# A nanobody against a ribonuclease P protein

The surface this nanobody covers combines the edge of a beta strand, a neighboring helix and the N-terminal stretch of its target, the ribonuclease P protein component from the Parcubacteria group. The binder's CDR3 loop runs along the strand, while its framework meets the helix. Every structure and outcome here is computed, and nothing about binding has been measured.

Target: MAHSYSLSRGDFKEIEKARFRREHGKLFTLTHGALSAAVSGVKFSCVVSKKVSSKAVERNLIKRRCRAAVLERVPRARGSTALVFYAKKTALGATYAEIKHDIADLLEKSREN

Starting nanobody: QVKLQQSGGGLVQPGGSLRLSCAASESIFSKADTGWYRQAPGNQRELVATINKGGNPTYADSVKGRFTISRDNAKNTVYLQMNNLEPGDTAVYYCNLITSLNSDYVQVYWGQGTQVTVSS

Backbone model:
Amino acid sequence: MAHSYSLSRGDFKEIEKARFRREHGKLFTLTHGALSAAVSGVKFSCVVSKKVSSKAVERNLIKRRCRAAVLERVPRARGSTALVFYAKKTALGATYAEIKHDIADLLEKSREN
Amino acid sequence: QVKLQQSGGGLVQPGGSLRLSCAASESIFSKADTGWYRQAPGNQRELVATINKGGNPTYADSVKGRFTISRDNAKNTVYLQMNNLEPGDTAVYYCNLITSLNSDYVQVYWGQGTQVTVSS
Repeated sequence: MAHSYSLSRGDFKEIEKARFRREHGKLFTLTHGALSAAVSGVKFSCVVSKKVSSKAVERNLIKRRCRAAVLERVPRARGSTALVFYAKKTALGATYAEIKHDIADLLEKSREN
Repeated sequence: QVKLQQSGGGLVQPGGSLRLSCAASESIFSKADTGWYRQAPGNQRELVATINKGGNPTYADSVKGRFTISRDNAKNTVYLQMNNLEPGDTAVYYCNLITSLNSDYVQVYWGQGTQVTVSS
């Protein structure tokens, strides 16, 4: 394993179980929160469960498009924030343009005051 | 932590060429995907080109045939050769480094940006 970062088990639980904010889009739900540990760069994930599609090819396409959309919109550096985008069933069959729009909207909704 | 240092860029005439460089501070570079994005004033950041850790490139339609992305893992550096530049290529260019995590999480690092100006 290279020197890549991984979210610790505690970081992941903090995002999924502890105090976090959720933003709802047409195609994705964004769960986001501040990480207390010093983190350089931006940590994010695009999650597509088998409930969205039983076919790995379809799930991987959604993941790839979500990741690409996030990379075009996510702030380059600001704070220690983790972002988890959970695909809804409506993401199955969505166009890349629709995914980009939904991701952009979610990122704007997640802006801190 | 990983630092990305960009160089190249500047002012060039339409039809001209520039080569952008982005050097990573750590050898993790060889195991990461990397790419170039650009942002013109008033626009959202857009993908220009990517090159994965296996050396396979992708390009935005607007730059295909004119731009070439390449990487040198020995130097921890990614390059963007930009030929036949047009005024529409004027933007701040950013490199990034994407380290994949075992749990589908990624960590993205960005360079500081370099201005490319194509003026007639």

Numbering is sequential along each chain, without an antibody scheme. Each trial alters the reference, the best design so far. Swaps are always in the binder, and the residues they touch are the target's.

## CDR3 and the strand edge

Trial 1. Binder V108 makes a backbone hydrogen bond with V42 and rests against F44 and L71. What follows from V to F at position 108?

Prediction: The design ranks far worse, with no reliable docked structure. The space between strand and helix is probably too tight for a ring.

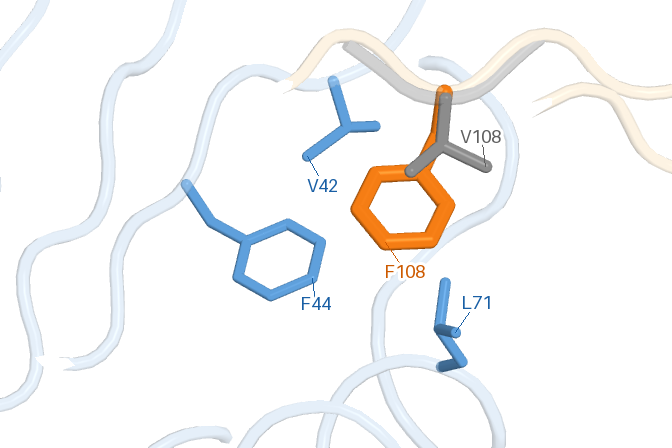
V to F at position 108, overlaid on the earlier pose by V42, F44 and L71, with the old side chain gray, the new orange and the target blue. Only one of the repeated predictions is pictured each time, with dashes for its possible hydrogen bonds; the text counts only contacts that most of the models share.

Trial 2. Binder T99 only grazes Y5. What does T to I at position 99 do?

Prediction: The ranking is essentially unchanged. I99 finds no lasting contact, so its extra hydrophobic surface seems to go unused.

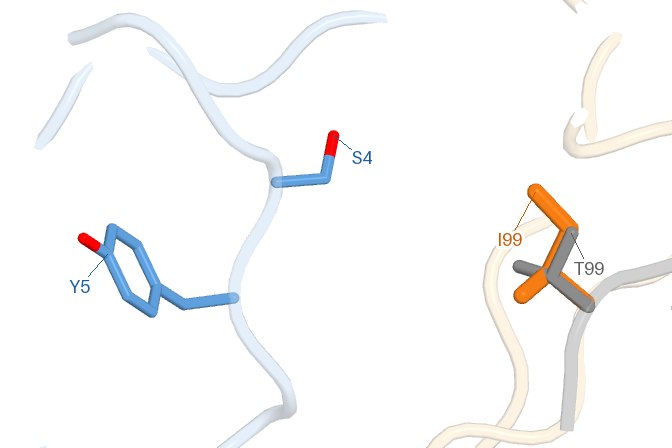
T to I at position 99, near target S4 and Y5.

Trial 3. Binder N96 brushes L71, and D104 forms a salt bridge with K63. How do N to S at position 96 and D to E at position 104 fare?

Prediction: Predicted binding is weaker. S96 has no steady partner, and E104 trades the salt bridge for a hydrogen bond from its backbone to S45. The lost charge pair may matter, but neither swap is isolated.

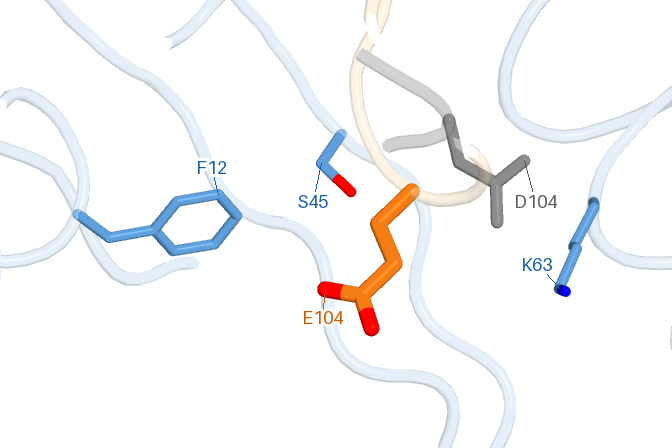
D to E at position 104, with target F12, S45 and K63.

Trial 4. Binder V106 pairs backbones with F44 and leans on it, while Q107 touches Y5 and K43 and hydrogen-bonds to the S40 backbone. What comes of V to F at position 106 with Q to W at position 107?

Prediction: The design ranks about level. F106 additionally reaches R67. W107 spreads over L7 and V39 through K43 but gives up the hydrogen bond, so gains and losses may cancel.

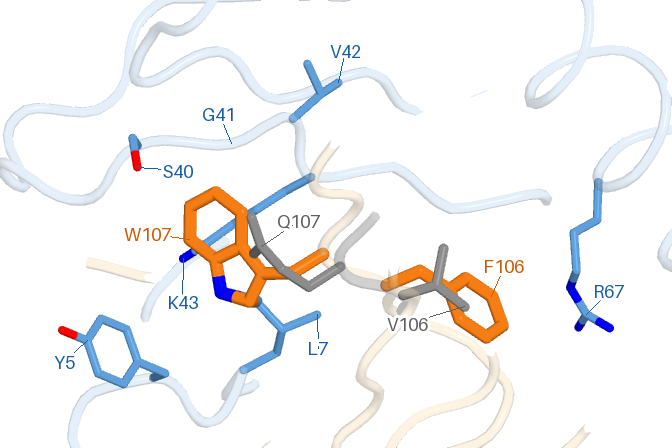
V to F at position 106 and Q to W at position 107, with target Y5, K43 and R67.

Trial 5. Binder Y105 lies against L7, F12 and S45, and Q107 bonds to S40. What about Y to W at position 105 with Q to L at position 107?

Prediction: The modelled interaction gets weaker. W105 adds K43, F44 and V84, but L107 retains only K43, and binder Y37 and R45 lose hold of L71. Losing glutamine's hydrogen bond could contribute, though the swaps cannot be separated.

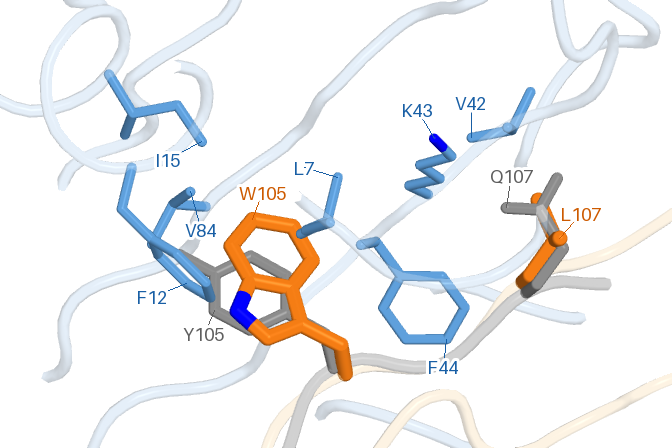
Y to W at position 105 and Q to L at position 107, with target L7, F12, K43 and V84.

Trial 6. Binder V108 sits against F44 and L71. What is the effect of V to W at position 108?

Prediction: This variant is far inferior by the score and has no trustworthy pose. Like phenylalanine, tryptophan probably overfills the site.

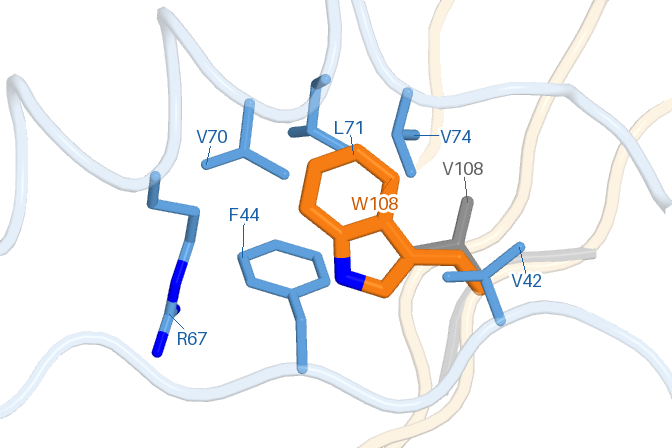
V to W at position 108, overlaid on the earlier pose by target V42, F44 and L71.

## The N-terminal stretch and the strand

Trial 7. Binder L101 touches S6. Does L to F at position 101 matter?

Prediction: Predicted binding holds roughly steady. F101 touches H3 instead, apparently exchanging one peripheral contact for another.

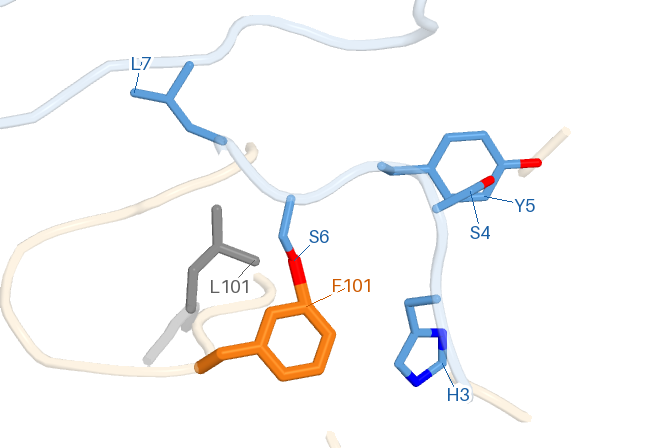
L to F at position 101, beside target H3 through L7.

Trial 8. Binder Y105 contacts L7, F12 and S45, and V108 contacts V42, F44 and L71. What happens with Y to W at position 105 and V to D at position 108?

Prediction: The design ranks far worse, and its placement is uncertain. W105 still allowed docking in trial 5, so suspicion falls on burying aspartate's charge among hydrophobic side chains.

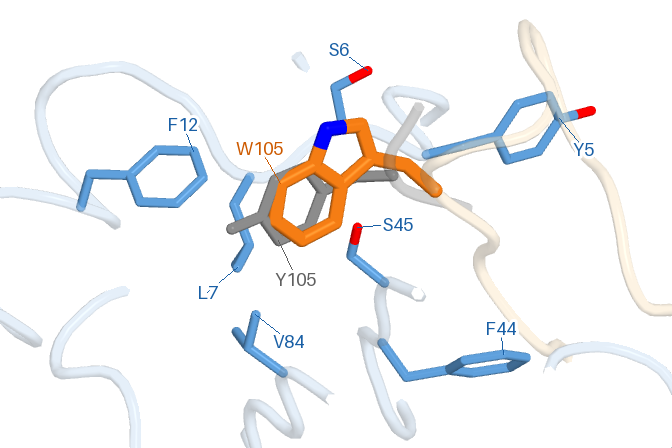
Y to W at position 105, with target L7, F12, F44 and V84.

Trial 9. Binder V106 meets F44 through both backbone and side chain. How does V to F at position 106 do alone?

Prediction: The nanobody is predicted to bind more tightly, and this becomes the reference. F106 keeps both F44 contacts and reaches R67, whose long, flat-tipped side chain plausibly suits a ring. Binder D33 gains a salt bridge with R67, I98 also touches it, and T99 bonds to the Y5 backbone. By comparison, W107 seems to have offset this benefit in trial 4.

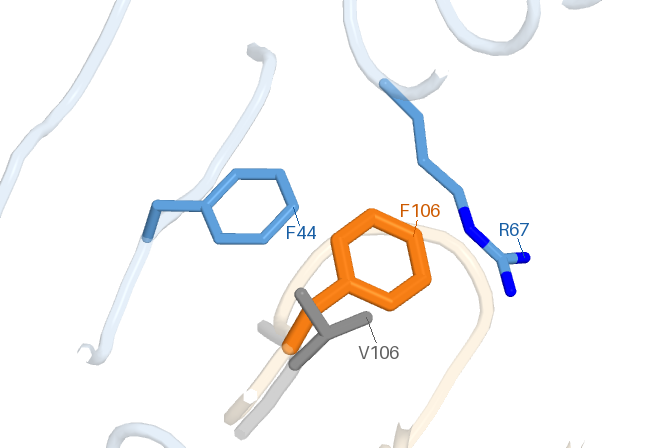
V to F at position 106, with target F44 and R67.

Trial 10. Binder S100 skims S6, and Y109 covers Y5, S40 and G41. Where do S to Y at position 100 and Y to F at position 109 lead?

Prediction: Predicted binding is weaker. Y100 hardly reaches R67, F109 loses Y5, and binder I98 leaves R67. Either the added bulk or the missing hydroxyl could be responsible.

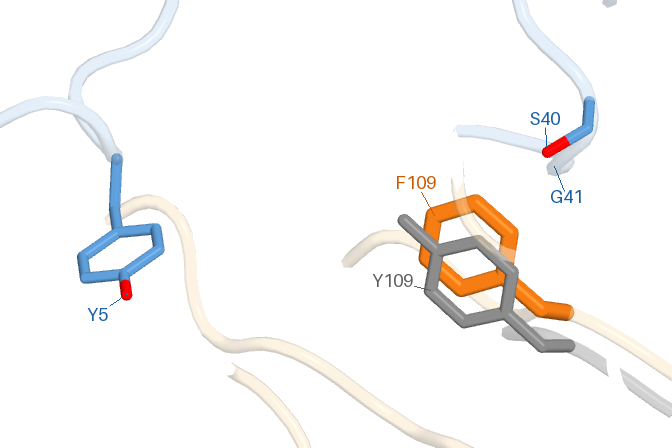
Y to F at position 109, with target Y5, S40 and G41.

Trial 11. Binder I28, in CDR1, and T99 both touch Y5, with T99 also bonding to its backbone. What results from I to S at position 28 and T to A at position 99?

Prediction: The ranking hardly moves. Both positions largely release Y5, while binder L101 picks up S8, suggesting that these Y5 contacts are dispensable.

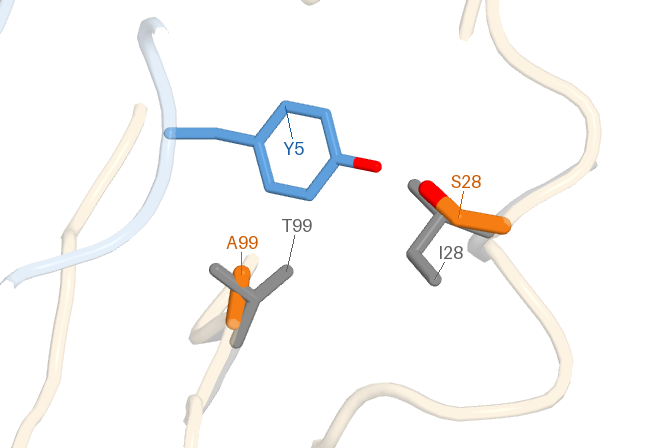
I to S at position 28 and T to A at position 99, near target Y5.

## Between strand and helix

Trial 12. Binder Y105 touches L7, F12 and S45, while V108 nestles among V42, F44 and L71. What do Y to V at position 105 and V to I at position 108 bring?

Prediction: The pair is superior by the score, and both swaps join F106 in the reference. V105 keeps L7 and F12, and I108 keeps F44, L71 and the V42 backbone bond. Isoleucine may fill the space more snugly, but neither swap is isolated. The contacts do not explain the gain, especially as those acquired by binder D33, I98 and T99 in trial 9 disappear.

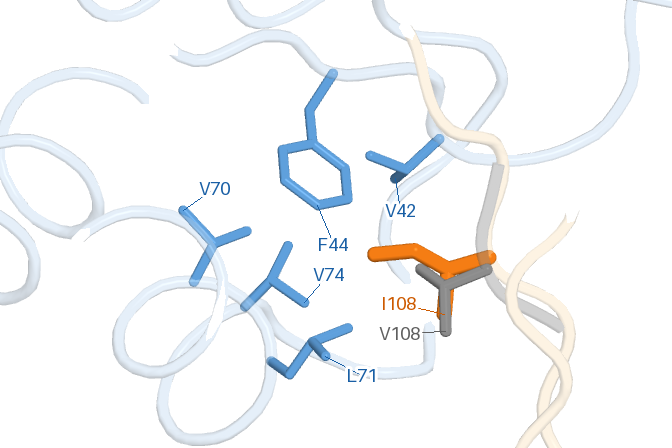
V to I at position 108, with target V42, F44, V70, L71 and V74.

Trial 13. Binder I98 rests on L71, which N96 just brushes. How do N to T at position 96 and I to V at position 98 compare?

Prediction: The modelled interaction gets much weaker. V98 still touches L71 and T96 has no steady contact, but binder Y37, Q44 and R45 lose contacts with E72 and R73. These small swaps may shift how the framework sits on the helix.

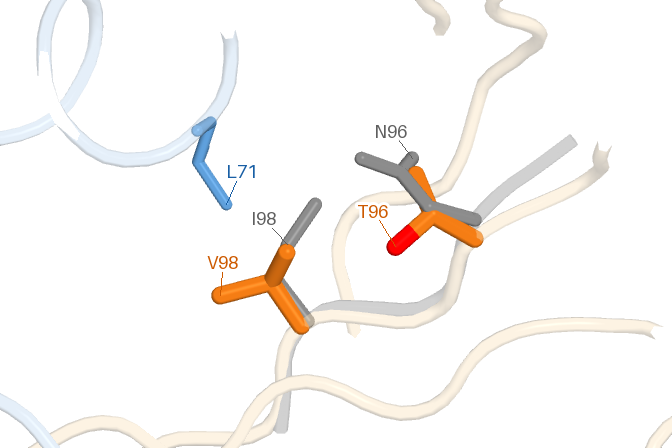
N to T at position 96 and I to V at position 98, near target L71.

Trial 14. Binder V105 touches L7 and F12, and F106 touches F44 and R67. What follows from V to S at position 105 and F to L at position 106?

Prediction: The design is predicted to bind much more weakly. L106 keeps the same partners, but S105 leaves L7 and F12 for S6, and framework hydrogen bonds to E72 and R73 vanish. Lost hydrophobic cover is a plausible cause, though leucine may contribute.

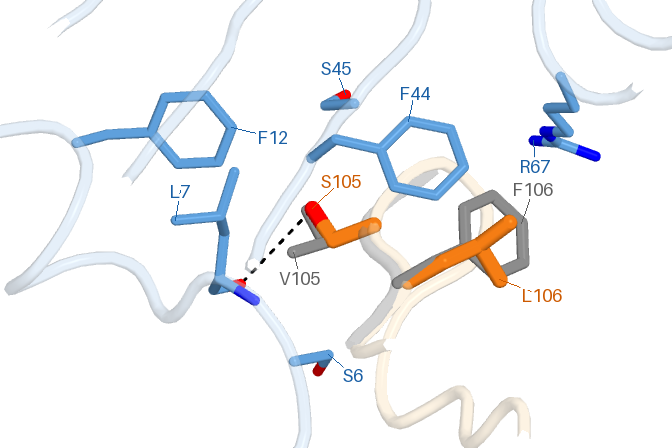
V to S at position 105 and F to L at position 106, with target L7, F12, F44 and R67.

Trial 15. Binder I98 contacts L71, and V105 contacts L7 and F12. What about I to F at position 98 with V to E at position 105?

Prediction: It ranks far worse, with no dependable complex. A ring could crowd L71, or a charge could be unwelcome beside L7 and F12.

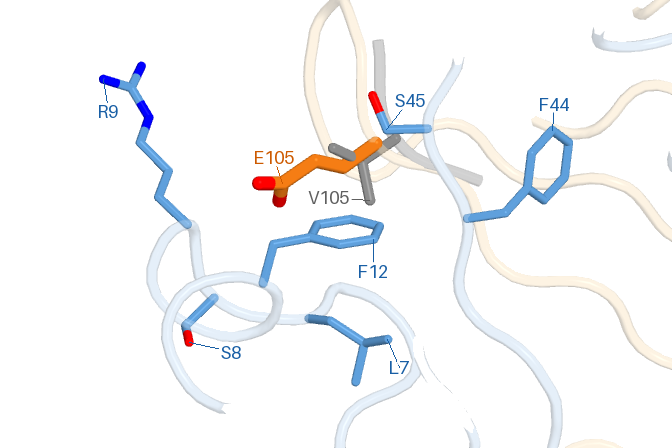
V to E at position 105, with target L7, R9, F12 and F44.

## Along CDR3 and its flanks

Trial 16. Binder I28 now has no steady contact, and F106 lies against F44 and R67. What comes of I to D at position 28 and F to W at position 106?

Prediction: Predicted binding is about the same. D28 stays unengaged, W106 adds S45, and binder D33 regains its R67 salt bridge. Position 106 seems to accommodate either ring.

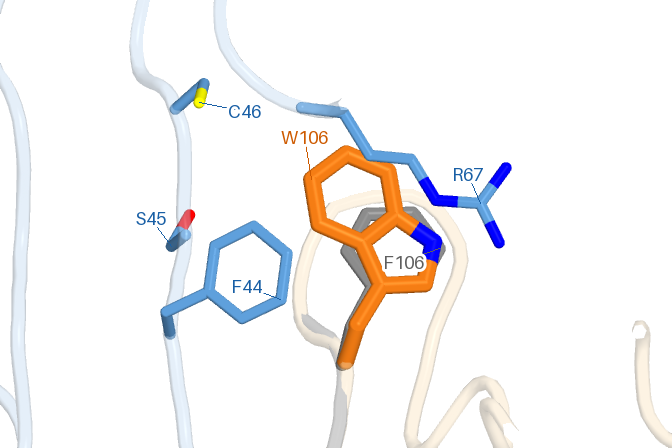
F to W at position 106, with target F44, S45, C46 and R67.

Trial 17. Binder Y109 has no lasting target contact in this reference. What does Y to R at position 109 do?

Prediction: The variant is far inferior by the score and lacks a reliable pose. Contacts do not explain this. Tyrosine may support the loop's shape, or the basic target may repel arginine.

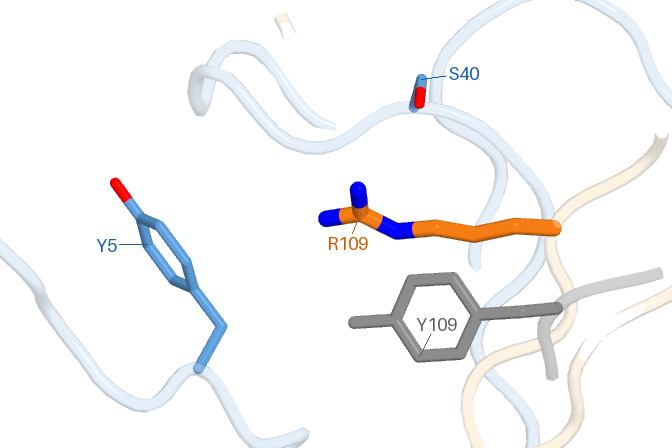
Y to R at position 109, near target Y5 and S40.

Trial 18. Binder S103 grazes R67, and V105 touches L7 and F12. How do S to G at position 103 and V to W at position 105 fare?

Prediction: Predicted binding is stronger, and both swaps are kept. W105 extends across L7, I15, K43, F44, S45, A82 and V84. G103 has no steady contact, but binder L101 gains Y5 and S6, and N102 gains F12. Glycine may let the loop seat the large ring. Since W105 also appeared in poorer designs, its value probably depends on the accompanying swaps.

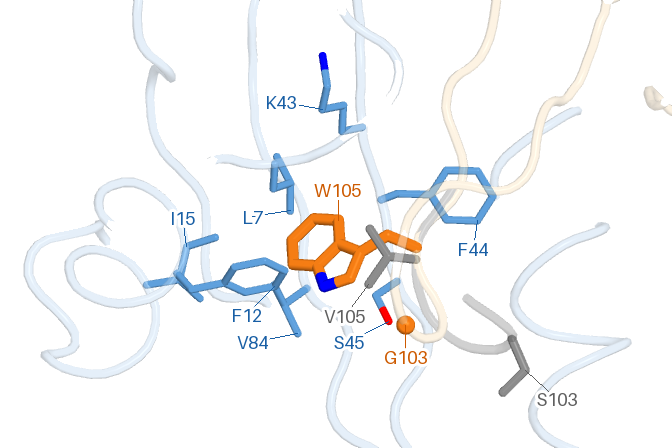
S to G at position 103 and V to W at position 105, with target L7, I15, F44 and V84.

## What this target wants

The design from trial 18 is the overall best, ranking far better than the start with a confidently modelled interface. It carries G103, W105, F106 and I108.

Final nanobody: QVKLQQSGGGLVQPGGSLRLSCAASESIFSKADTGWYRQAPGNQRELVATINKGGNPTYADSVKGRFTISRDNAKNTVYLQMNNLEPGDTAVYYCNLITSLNGDWFQIYWGQGTQVTVSS

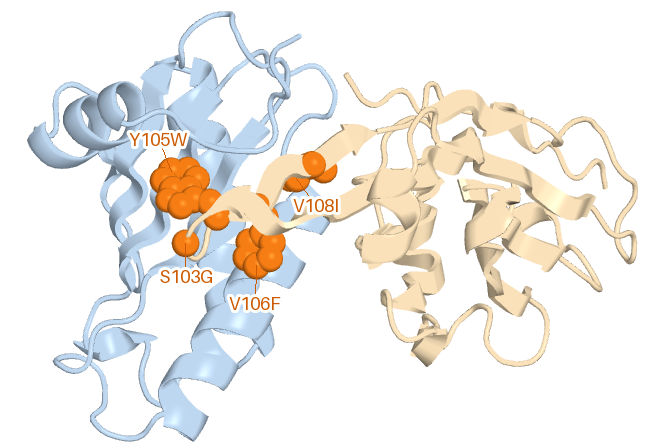
The final complex, with the target pale blue, the binder pale orange and the changed side chains as orange spheres.

The predictions favor a CDR3 that pairs with the target strand, binder positions 106 and 108 bonding to the backbones of F44 and V42. Position 108 suits a compact, branched hydrophobe, isoleucine or valine, against F44 and L71. Position 106 favors an aromatic ring reaching R67. Position 105 favors hydrophobic cover near L7, with tryptophan alongside G103 in the best design.

They also favor retaining binder Q107 for its hydrogen bonds, N96, I98, Y109 and the framework contacts with the target's L71 through R76, although the evidence for several of these comes from paired swaps. Positions 28, 99 and 101 appear tolerant. Avoid rings at 108 and arginine at 109 and, more tentatively, a charge at 108 or serine or glutamate at 105.